# Recognizing a Charged and Aromatic Surface on a Stentor Autophagy Protein

A site that mixes charged side chains with aromatic rings poses a double problem: a partner must cover the nonpolar surface while compensating any polar groups it strips of water. Here an 87-residue minibinder faced such a site on an autophagy-related protein from Stentor coeruleus.

Target sequence: MWKFKEDHTLDERKKEVGKIARFWPDKIPMVLEKFKNSRLDNIPKAKLLCPRTYSFFQFISCLRTKLKLDSKQALYVFANEKQLVTGDKSILELYEECKDEDGFLYLKYCEHETLGCNYNLSSE

Starting binder: MKIFIFNGRVYYSDDGLWLKAKIPGEDIDAALLNVGGKPIAVFRFEGRNYYLDVSDIDSADLEDIAEEIAEKIRKLLKEGKLKLLEQ

Structure prediction before any mutation:
């Protein structure tokens, strides 16, 4: 599902979060990957630190810049591969609701919001 | 693990967050420390210890963090703005 989870055990992922959390305690560690069938580019750096005070709108703005999207290109982001994230949540609220047991927040992105977004999660 | 003294307090690099900063002509080993709640990279260059506040790093990947630190060091070297670590 996520490359980082496929390549690393739970204990390894927890250790990585622990190393980072000591030095940036006010930031949220994230893993961000595109949906398999998305035509968007892969994000160049999939593991991110985001200030926990950011709104989701602020995060989306940064993500659009990292992906070099113009104003005509749609971007949708999902937590837990199912839940479309709305822009009125803070990153901390999203983290508390959706963080993985390893301590990372896992997000997927694509250019489509099709019938309930969840179709993309089931089309492996 | 290495021991650093910063403003009279002892700090440890105890978990392998040694980062290699590649600059023209040499590789610099940097240690990431938590100093007063801030992430500070400490490194040795030409026989002296220097430091760099890295609070603005936005990557959660250790290799990418090392590259960002290296880029920051390269910029400070070019501008002549390295900050000396007093002890």
């Amino acid at each position: 599902m996520w490359k980082f989870k496929e390549d690393h055990t739970l204990d390894e992922r927890k250790k990585e979060v622990g190393k980072i959390a000591r030095f940036w305690p006010d930031k949220i560690p994230m893993v961000l990957e595109k949906f398999k069938n998305s035509r968007l580019d892969n994000i160049p750096k999939a593991k991110l630190l985001c200030p926990r005070t950011y709104s989701f709108f602020q995060f989306i703005s940064c993500l659009r810049t990292k992906l070099k999207l113009d104003s005509k290109q749609a971007l949708y982001v999902f937590a837990n591969e199912k839940q479309l994230v709305t822009g009125d949540k803070s990153i901390l609220e999203l983290y508390e609701e959706c963080k993985d047991e390893d301590g990372f927040l896992y997000l997927k992105y694509c250019e489509h919001e099709t019938l309930g977004c969840n179709y993309n999660l089931s089309s492996e | 693990m290495k021991i650093f003294i910063f403003n009279g307090r002892v700090y440890y690099s105890d978990d392998g967050l040694w980062l290699k900063a590649k600059i023209p002509g040499e590789d610099i080993d940097a240690a990431l420390l938590n100093v007063g709640g801030k992430p500070i990279a400490v490194f040795r260059f030409e026989g002296r210890n220097y430091y760099l506040d890295v609070s603005d790093i936005d990557s959660a990947d250790l290799e990418d963090i090392a590259e960002e630190i290296a880029e920051k060091i390269r910029k400070l070297l070019k501008e002549g703005k390295l900050k000396l670590l007093e002890q």

On the target, a helix presented Glu16, Lys19, Arg22 and Phe23, followed by Trp24 in a loop, while a strand carried Lys47, Leu48 and Leu49. The starting binder laid its sheet against Phe23 and Trp24 and paired the backbone of its Asp58 and Ala60 with that strand.

However plausible, all structures and binding effects described here were predicted, not measured. Each mutant was made from, and compared with, the best design so far, called the parent sequence.

## 1. L17E+N34M+D61T+L62M

L17E+N34M+D61T+L62M strengthened predicted binding to the target, and this mutant became the parent sequence. Like the leucine it replaced, binder Glu17 lay against target Phe23, but it added salt bridges to Lys19 and Arg22. Binder Thr61 gave up a salt bridge to target Lys47, removed a negative charge from beside Glu16 and reached Phe4.

Binder Met62 rested on target Lys19 and made a backbone hydrogen bond to Glu16, while binder Met34 kept contact with target Phe23 but lost a hydrogen bond to the Arg22 backbone. Better charge matching probably helped, although no mutation was tested alone.

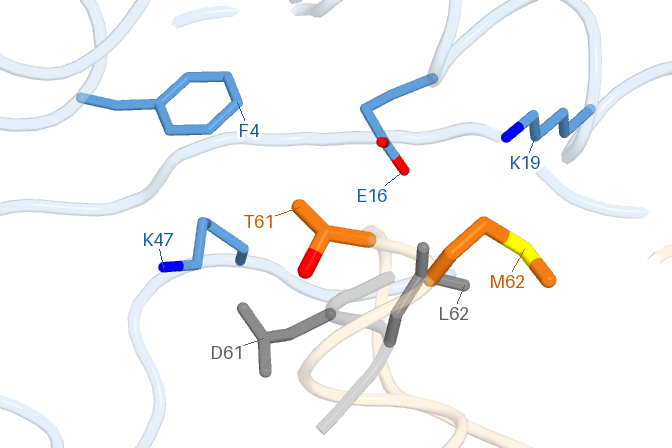
D61T and L62M beside target Phe4, Glu16, Lys19 and Lys47, with old side chains gray, new ones orange and target residues blue. Each close-up shows one of several predicted models, with close polar atoms joined by dashes; the text goes by what most predictions agree on, which may be fewer bonds.

## 2. E17D+L33K+A60G+E68D

It seemed that E17D+L33K+A60G+E68D, placed in the parent sequence, was highly unfavorable to predicted binding. One methylene shorter than glutamate, binder Asp17 lost its hold on target Lys19, Arg22 and Phe23. Binder Gly60 preserved the backbone pairing but lacked the methyl group that had nestled against target Lys47, Leu48 and Leu49. A new salt bridge from binder Asp68 to target Lys45 apparently could not compensate.

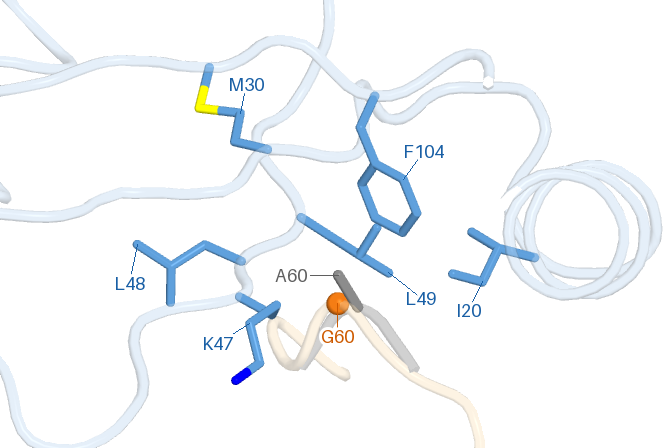
A60G among target Ile20, Met30, Lys47, Leu48, Leu49 and Phe104.

## 3. G16D+P39Y+S59N+M62N

G16D+P39Y+S59N+M62N was evaluated next and gave a far looser predicted binder than the parent sequence. No reliable bound arrangement emerged, so the new contacts were unknown. Binder Pro39 had fitted against target Phe23 and Trp24, where tyrosine may have been too bulky. The mutations also altered binder Ser59 and Met62, previously engaged with target Lys45 and with Glu16 and Lys19, respectively.

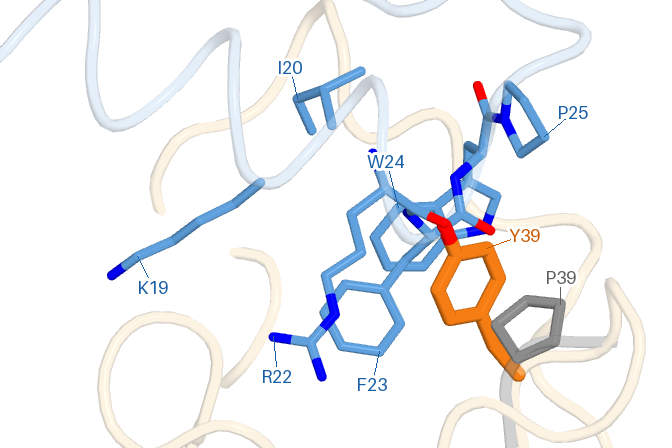
P39Y, laid onto the parent's pose, near target Arg22, Phe23 and Trp24.

## 4. D15E+E17S+A60Y+I65V

When D15E+E17S+A60Y+I65V was modeled, the complex was greatly destabilized. Binder Ser17 retained neither the salt bridges nor the packing of glutamate. Binder Tyr60 hydrogen-bonded to target Glu16 but lost Leu48, and binder Val65 stayed on target Trp24 while gaining Glu16 and Lys19. Elsewhere, binder Thr61 left target Phe4, suggesting that the new contacts came at the expense of the earlier fit.

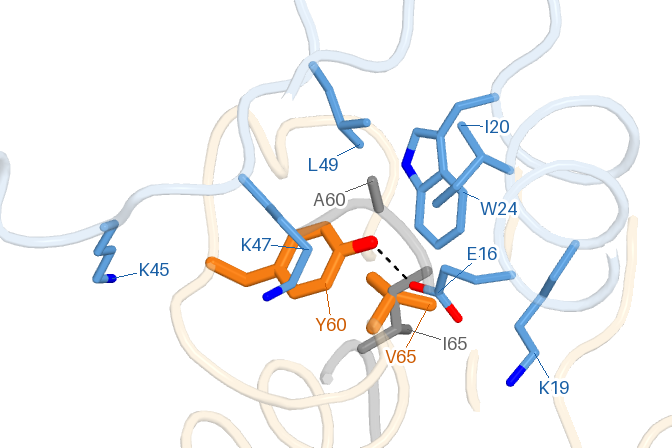
A60Y and I65V near target Glu16, Lys19, Trp24 and Lys47, with the parent laid onto the new pose.

## 5. P24N+I57V+D58E

With P24N+I57V+D58E, the binder was predicted to hold the target more tightly, and these mutations were carried forward in the parent sequence. Binder Val57 still met target Trp24 and Lys27, and binder Glu58 kept the backbone pairing with target Leu49 and the salt bridge to Lys66. Binder position 24 had no lasting contact before or after. The longer acid may have reached its lysine more comfortably, but the contacts themselves did not explain the gain.

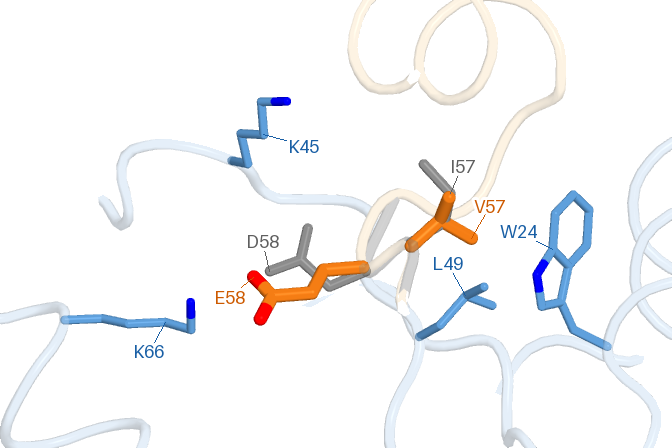
D58E and I57V with target Trp24, Lys45, Leu49 and Lys66.

## 6. I23V+S55T+R74E

I23V+S55T+R74E left predicted binding essentially unchanged, and the parent sequence was retained. Binder positions 23 and 74 did not engage the target. Binder Thr55 formed backbone hydrogen bonds to target Trp24 and Lys27, which serine had only grazed, while binder Ser59 lost its bond to target Lys45. These changes may have offset one another.

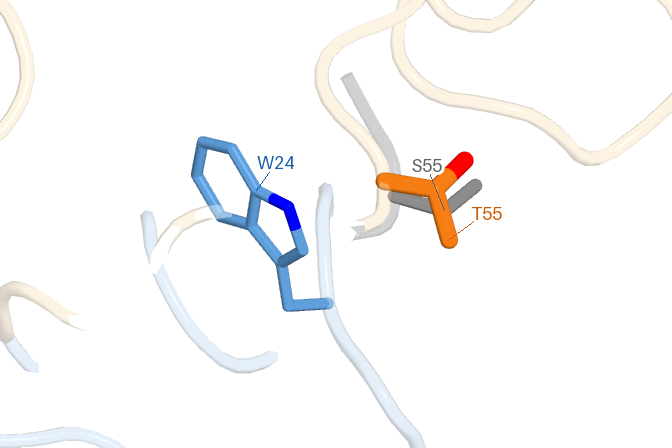
S55T beside target Trp24.

## 7. D15Q+L32F+I65E

In the parent sequence, D15Q+L32F+I65E seemed strongly unfavorable to computed binding, and the binder could not be placed with confidence. Binder Asp15 had formed a salt bridge with target Arg22, which neutral glutamine could not reproduce. Binder Leu32 and Ile65 had both leaned on target Trp24, so a larger ring at one and a charge at the other plausibly disrupted that nonpolar contact.

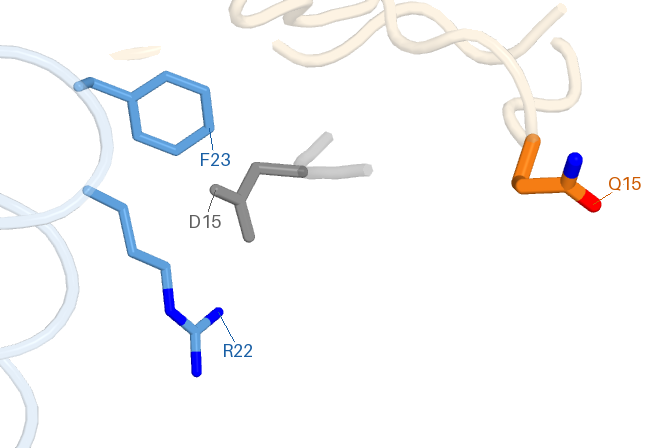
D15Q, laid onto the parent's pose, with target Arg22 and Phe23.

## 8. E17T+A60N+D64E

Evaluation of E17T+A60N+D64E predicted a much looser binder than the parent sequence. Binder Thr17 still touched target Phe23 but surrendered the salt bridges to Lys19 and Arg22. Binder Asn60 reached target Phe104 and the Met30 backbone, yet lost its main-chain pairing with Lys47. Binder Glu64 preserved the salt bridge to that lysine, making positions 17 and 60 the likelier causes.

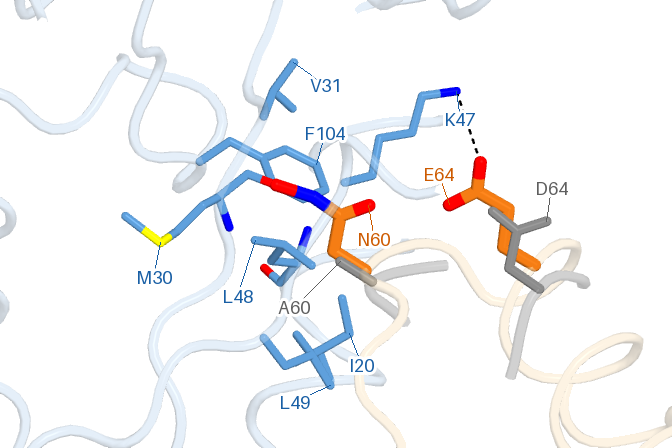
A60N and D64E among target Met30, Lys47, Leu48, Leu49 and Phe104.

## 9. D15Y+E17Q+L33M

When D15Y+E17Q+L33M was modeled, the complex was destabilized. Binder Tyr15 traded the salt bridge with target Arg22 for a hydrogen bond to Lys19 and packing against Lys19 and Phe23, while binder Asp14 took over the arginine. Binder Gln17 and Met33 made no persistent contact. Since glutamine is close to glutamate in size, its disengagement suggested that charge had helped hold position 17 in place.

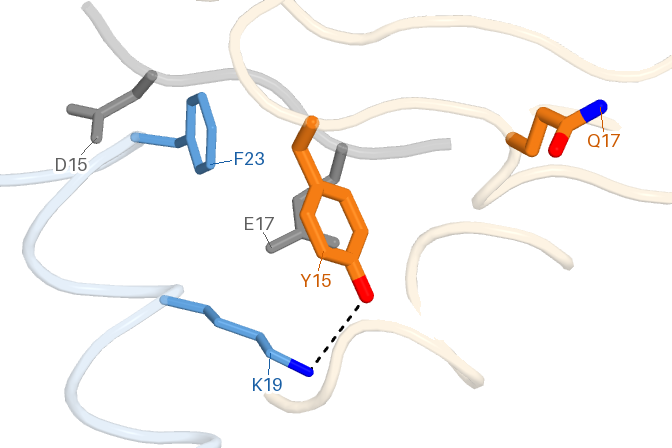
D15Y and E17Q near target Lys19 and Phe23, with the parent laid onto the new pose.

## 10. K2P+D15L+L32A+T61I

With K2P+D15L+L32A+T61I, the modeled binder appeared to bind far less tightly and found no well-defined position. The mutations removed the acid facing target Arg22, trimmed the leucine covering Phe23 and Trp24, and enlarged the side chain beside Phe4. Binder Lys2 had made no sustained contact, but proline there might have disturbed the first strand.

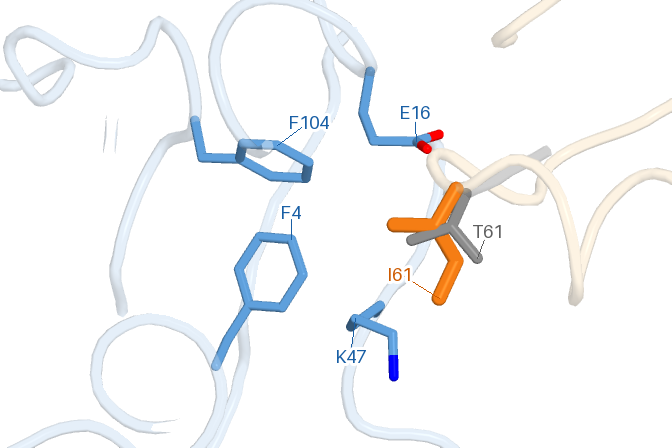
T61I, laid onto the parent's pose, among target Phe4, Glu16, Lys47 and Phe104.

## 11. D15A+E17Y+S55R

D15A+E17Y+S55R weakened predicted binding. Binder Ala15 merely brushed target Phe23, and binder Tyr17 found no steady partner, so both positions lost their salt bridges to the target helix. Binder Arg55 remained as peripheral as serine had been, leaving the missing acids as the most likely explanation.

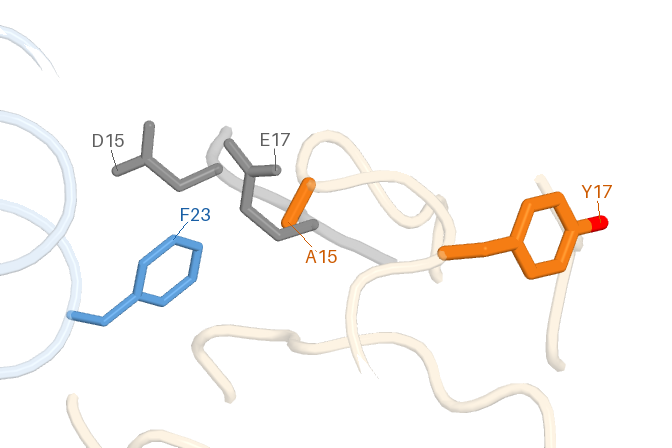
E17Y and D15A beside target Phe23, with the parent laid onto the new pose.

## 12. E17Y+E58R+M62I

E17Y+E58R+M62I, introduced into the parent sequence, seemed very unfavorable to predicted binding and yielded no trustworthy complex. Binder Glu58 had paired with target Lys66, which arginine would be expected to repel. The mutant also lacked the carboxylate serving target Lys19 and Arg22, and put a branched side chain where methionine had lain along Lys19.

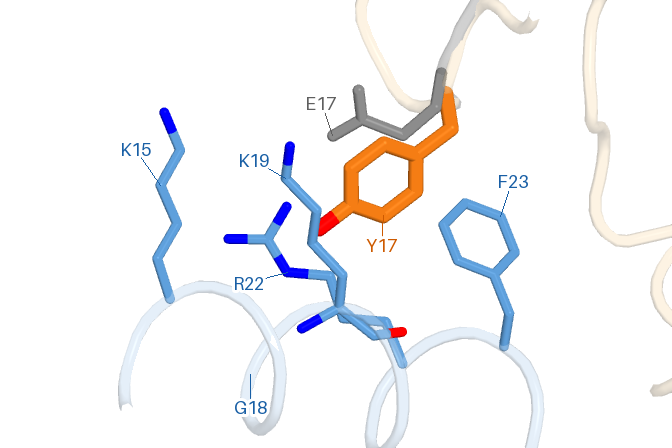
E17Y, laid onto the parent's pose, near target Lys19, Arg22 and Phe23.

## 13. D15G+E17R+P39N+A60K

On evaluation, D15G+E17R+P39N+A60K produced a far looser computed binder, whose placement was uncertain. Both acids facing the target helix were gone, one replaced by a positive charge. A polar amide succeeded the proline on target Phe23 and Trp24, and a long lysine succeeded the alanine against the target strand. Any of these could have contributed.

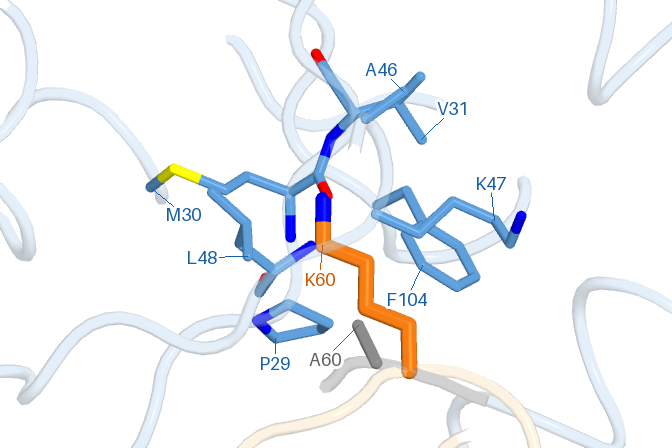
A60K, laid onto the parent's pose, among target Met30, Lys47, Leu48 and Phe104.

## 14. S13F+I28V+S59T+M62L

Modeling S13F+I28V+S59T+M62L gave a strongly destabilized complex. Binder Thr59 rested against target Lys45 instead of hydrogen-bonding to it, binder Leu62 reproduced methionine's contacts, and binder positions 13 and 28 stayed out of the interface. The contacts did not account for so large a loss, particularly as mutant 6 had shed the same hydrogen bond without a net penalty.

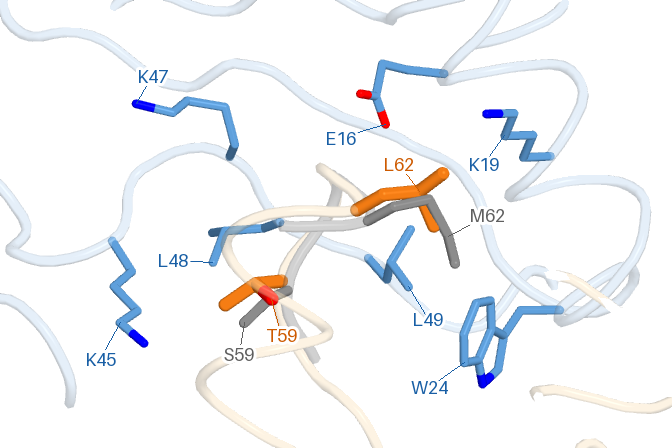
S59T and M62L with target Glu16, Lys19, Lys45 and Lys47.

## 15. D15A+E17M+L32Y+M34E

With D15A+E17M+L32Y+M34E, the binder was predicted to bind much less tightly, with no dependable binding geometry. Binder positions 15 and 17 could no longer form salt bridges, while the leucine and methionine covering target Phe23 became a bulkier phenol and an acid. Offering nonpolar groups to charges and polar groups to a ring probably mismatched both surfaces.

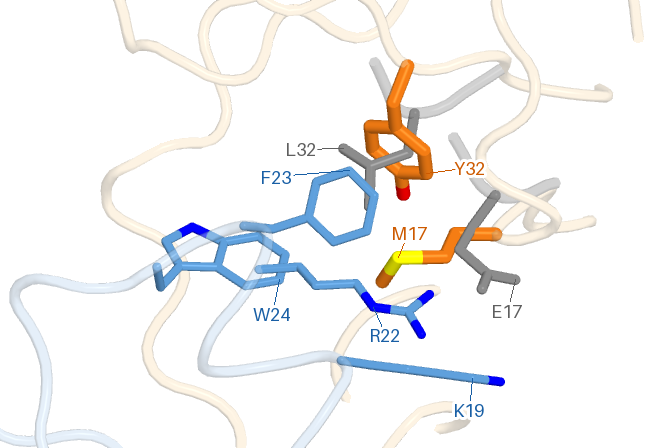
E17M and L32Y, laid onto the parent's pose, near target Lys19, Arg22, Phe23 and Trp24.

## 16. V57I+E58D+I65L

V57I+E58D+I65L greatly weakened predicted binding. Binder positions 57 and 58 returned to their starting residues with the same partners, and binder Leu65 touched target Trp24 as isoleucine had. The contacts offered no explanation. Undoing part of mutant 5 and moving a side-chain branch beside the tryptophan may each have impaired the fit.

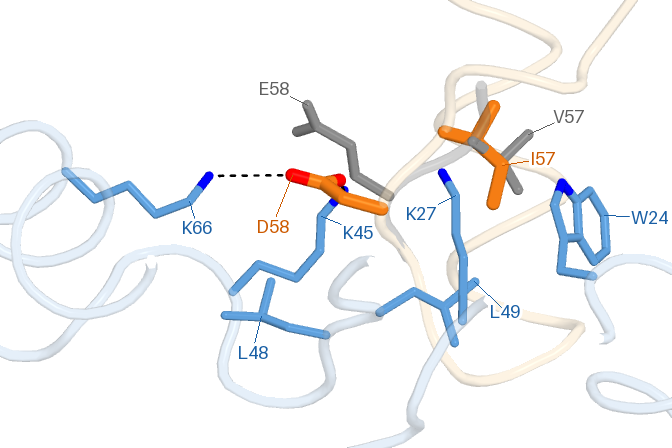
E58D and V57I with target Trp24, Lys27, Leu49 and Lys66.

## The resulting design and the preferences of the site

The best design was mutant 5, which carried L17E+P24N+N34M+I57V+D58E+D61T+L62M relative to the start. It was predicted to bind far better than the starting binder, through a confidently modeled interface.

Final binder: MKIFIFNGRVYYSDDGEWLKAKINGEDIDAALLMVGGKPIAVFRFEGRNYYLDVSDVESATMEDIAEEIAEKIRKLLKEGKLKLLEQ

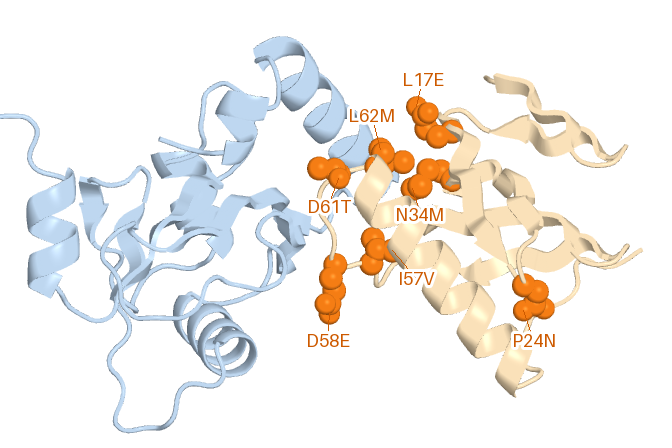
The whole final complex, with the target pale blue, the binder pale orange and side chains that differ from the start as orange spheres.

The predictions favored acids opposite the target's basic residues: binder Glu17 at Lys19 and Arg22, Asp15 at Arg22, Glu58 at Lys66 and Asp64 at Lys47. Every mutant that replaced Glu17 fared worse, though always alongside other mutations. Near the target's own acid, Glu16, the favored design carried neutral Thr61 and Met62.

Target Phe23 and Trp24 were covered by nonpolar side chains of modest size, namely binder Leu32, Met34, Pro39, Val57 and Ile65. Along the target strand, the predictions favored backbone pairing through binder positions 58 and 60, with alanine at 60 supplying a compact methyl group.

They disfavored combinations that removed or reversed the acids, brought charge or extra bulk onto the aromatic pair, or made Ala60 smaller or larger. Even conservative mutations sometimes carried a large predicted cost, so keeping the same contact partners did not guarantee an equally good fit.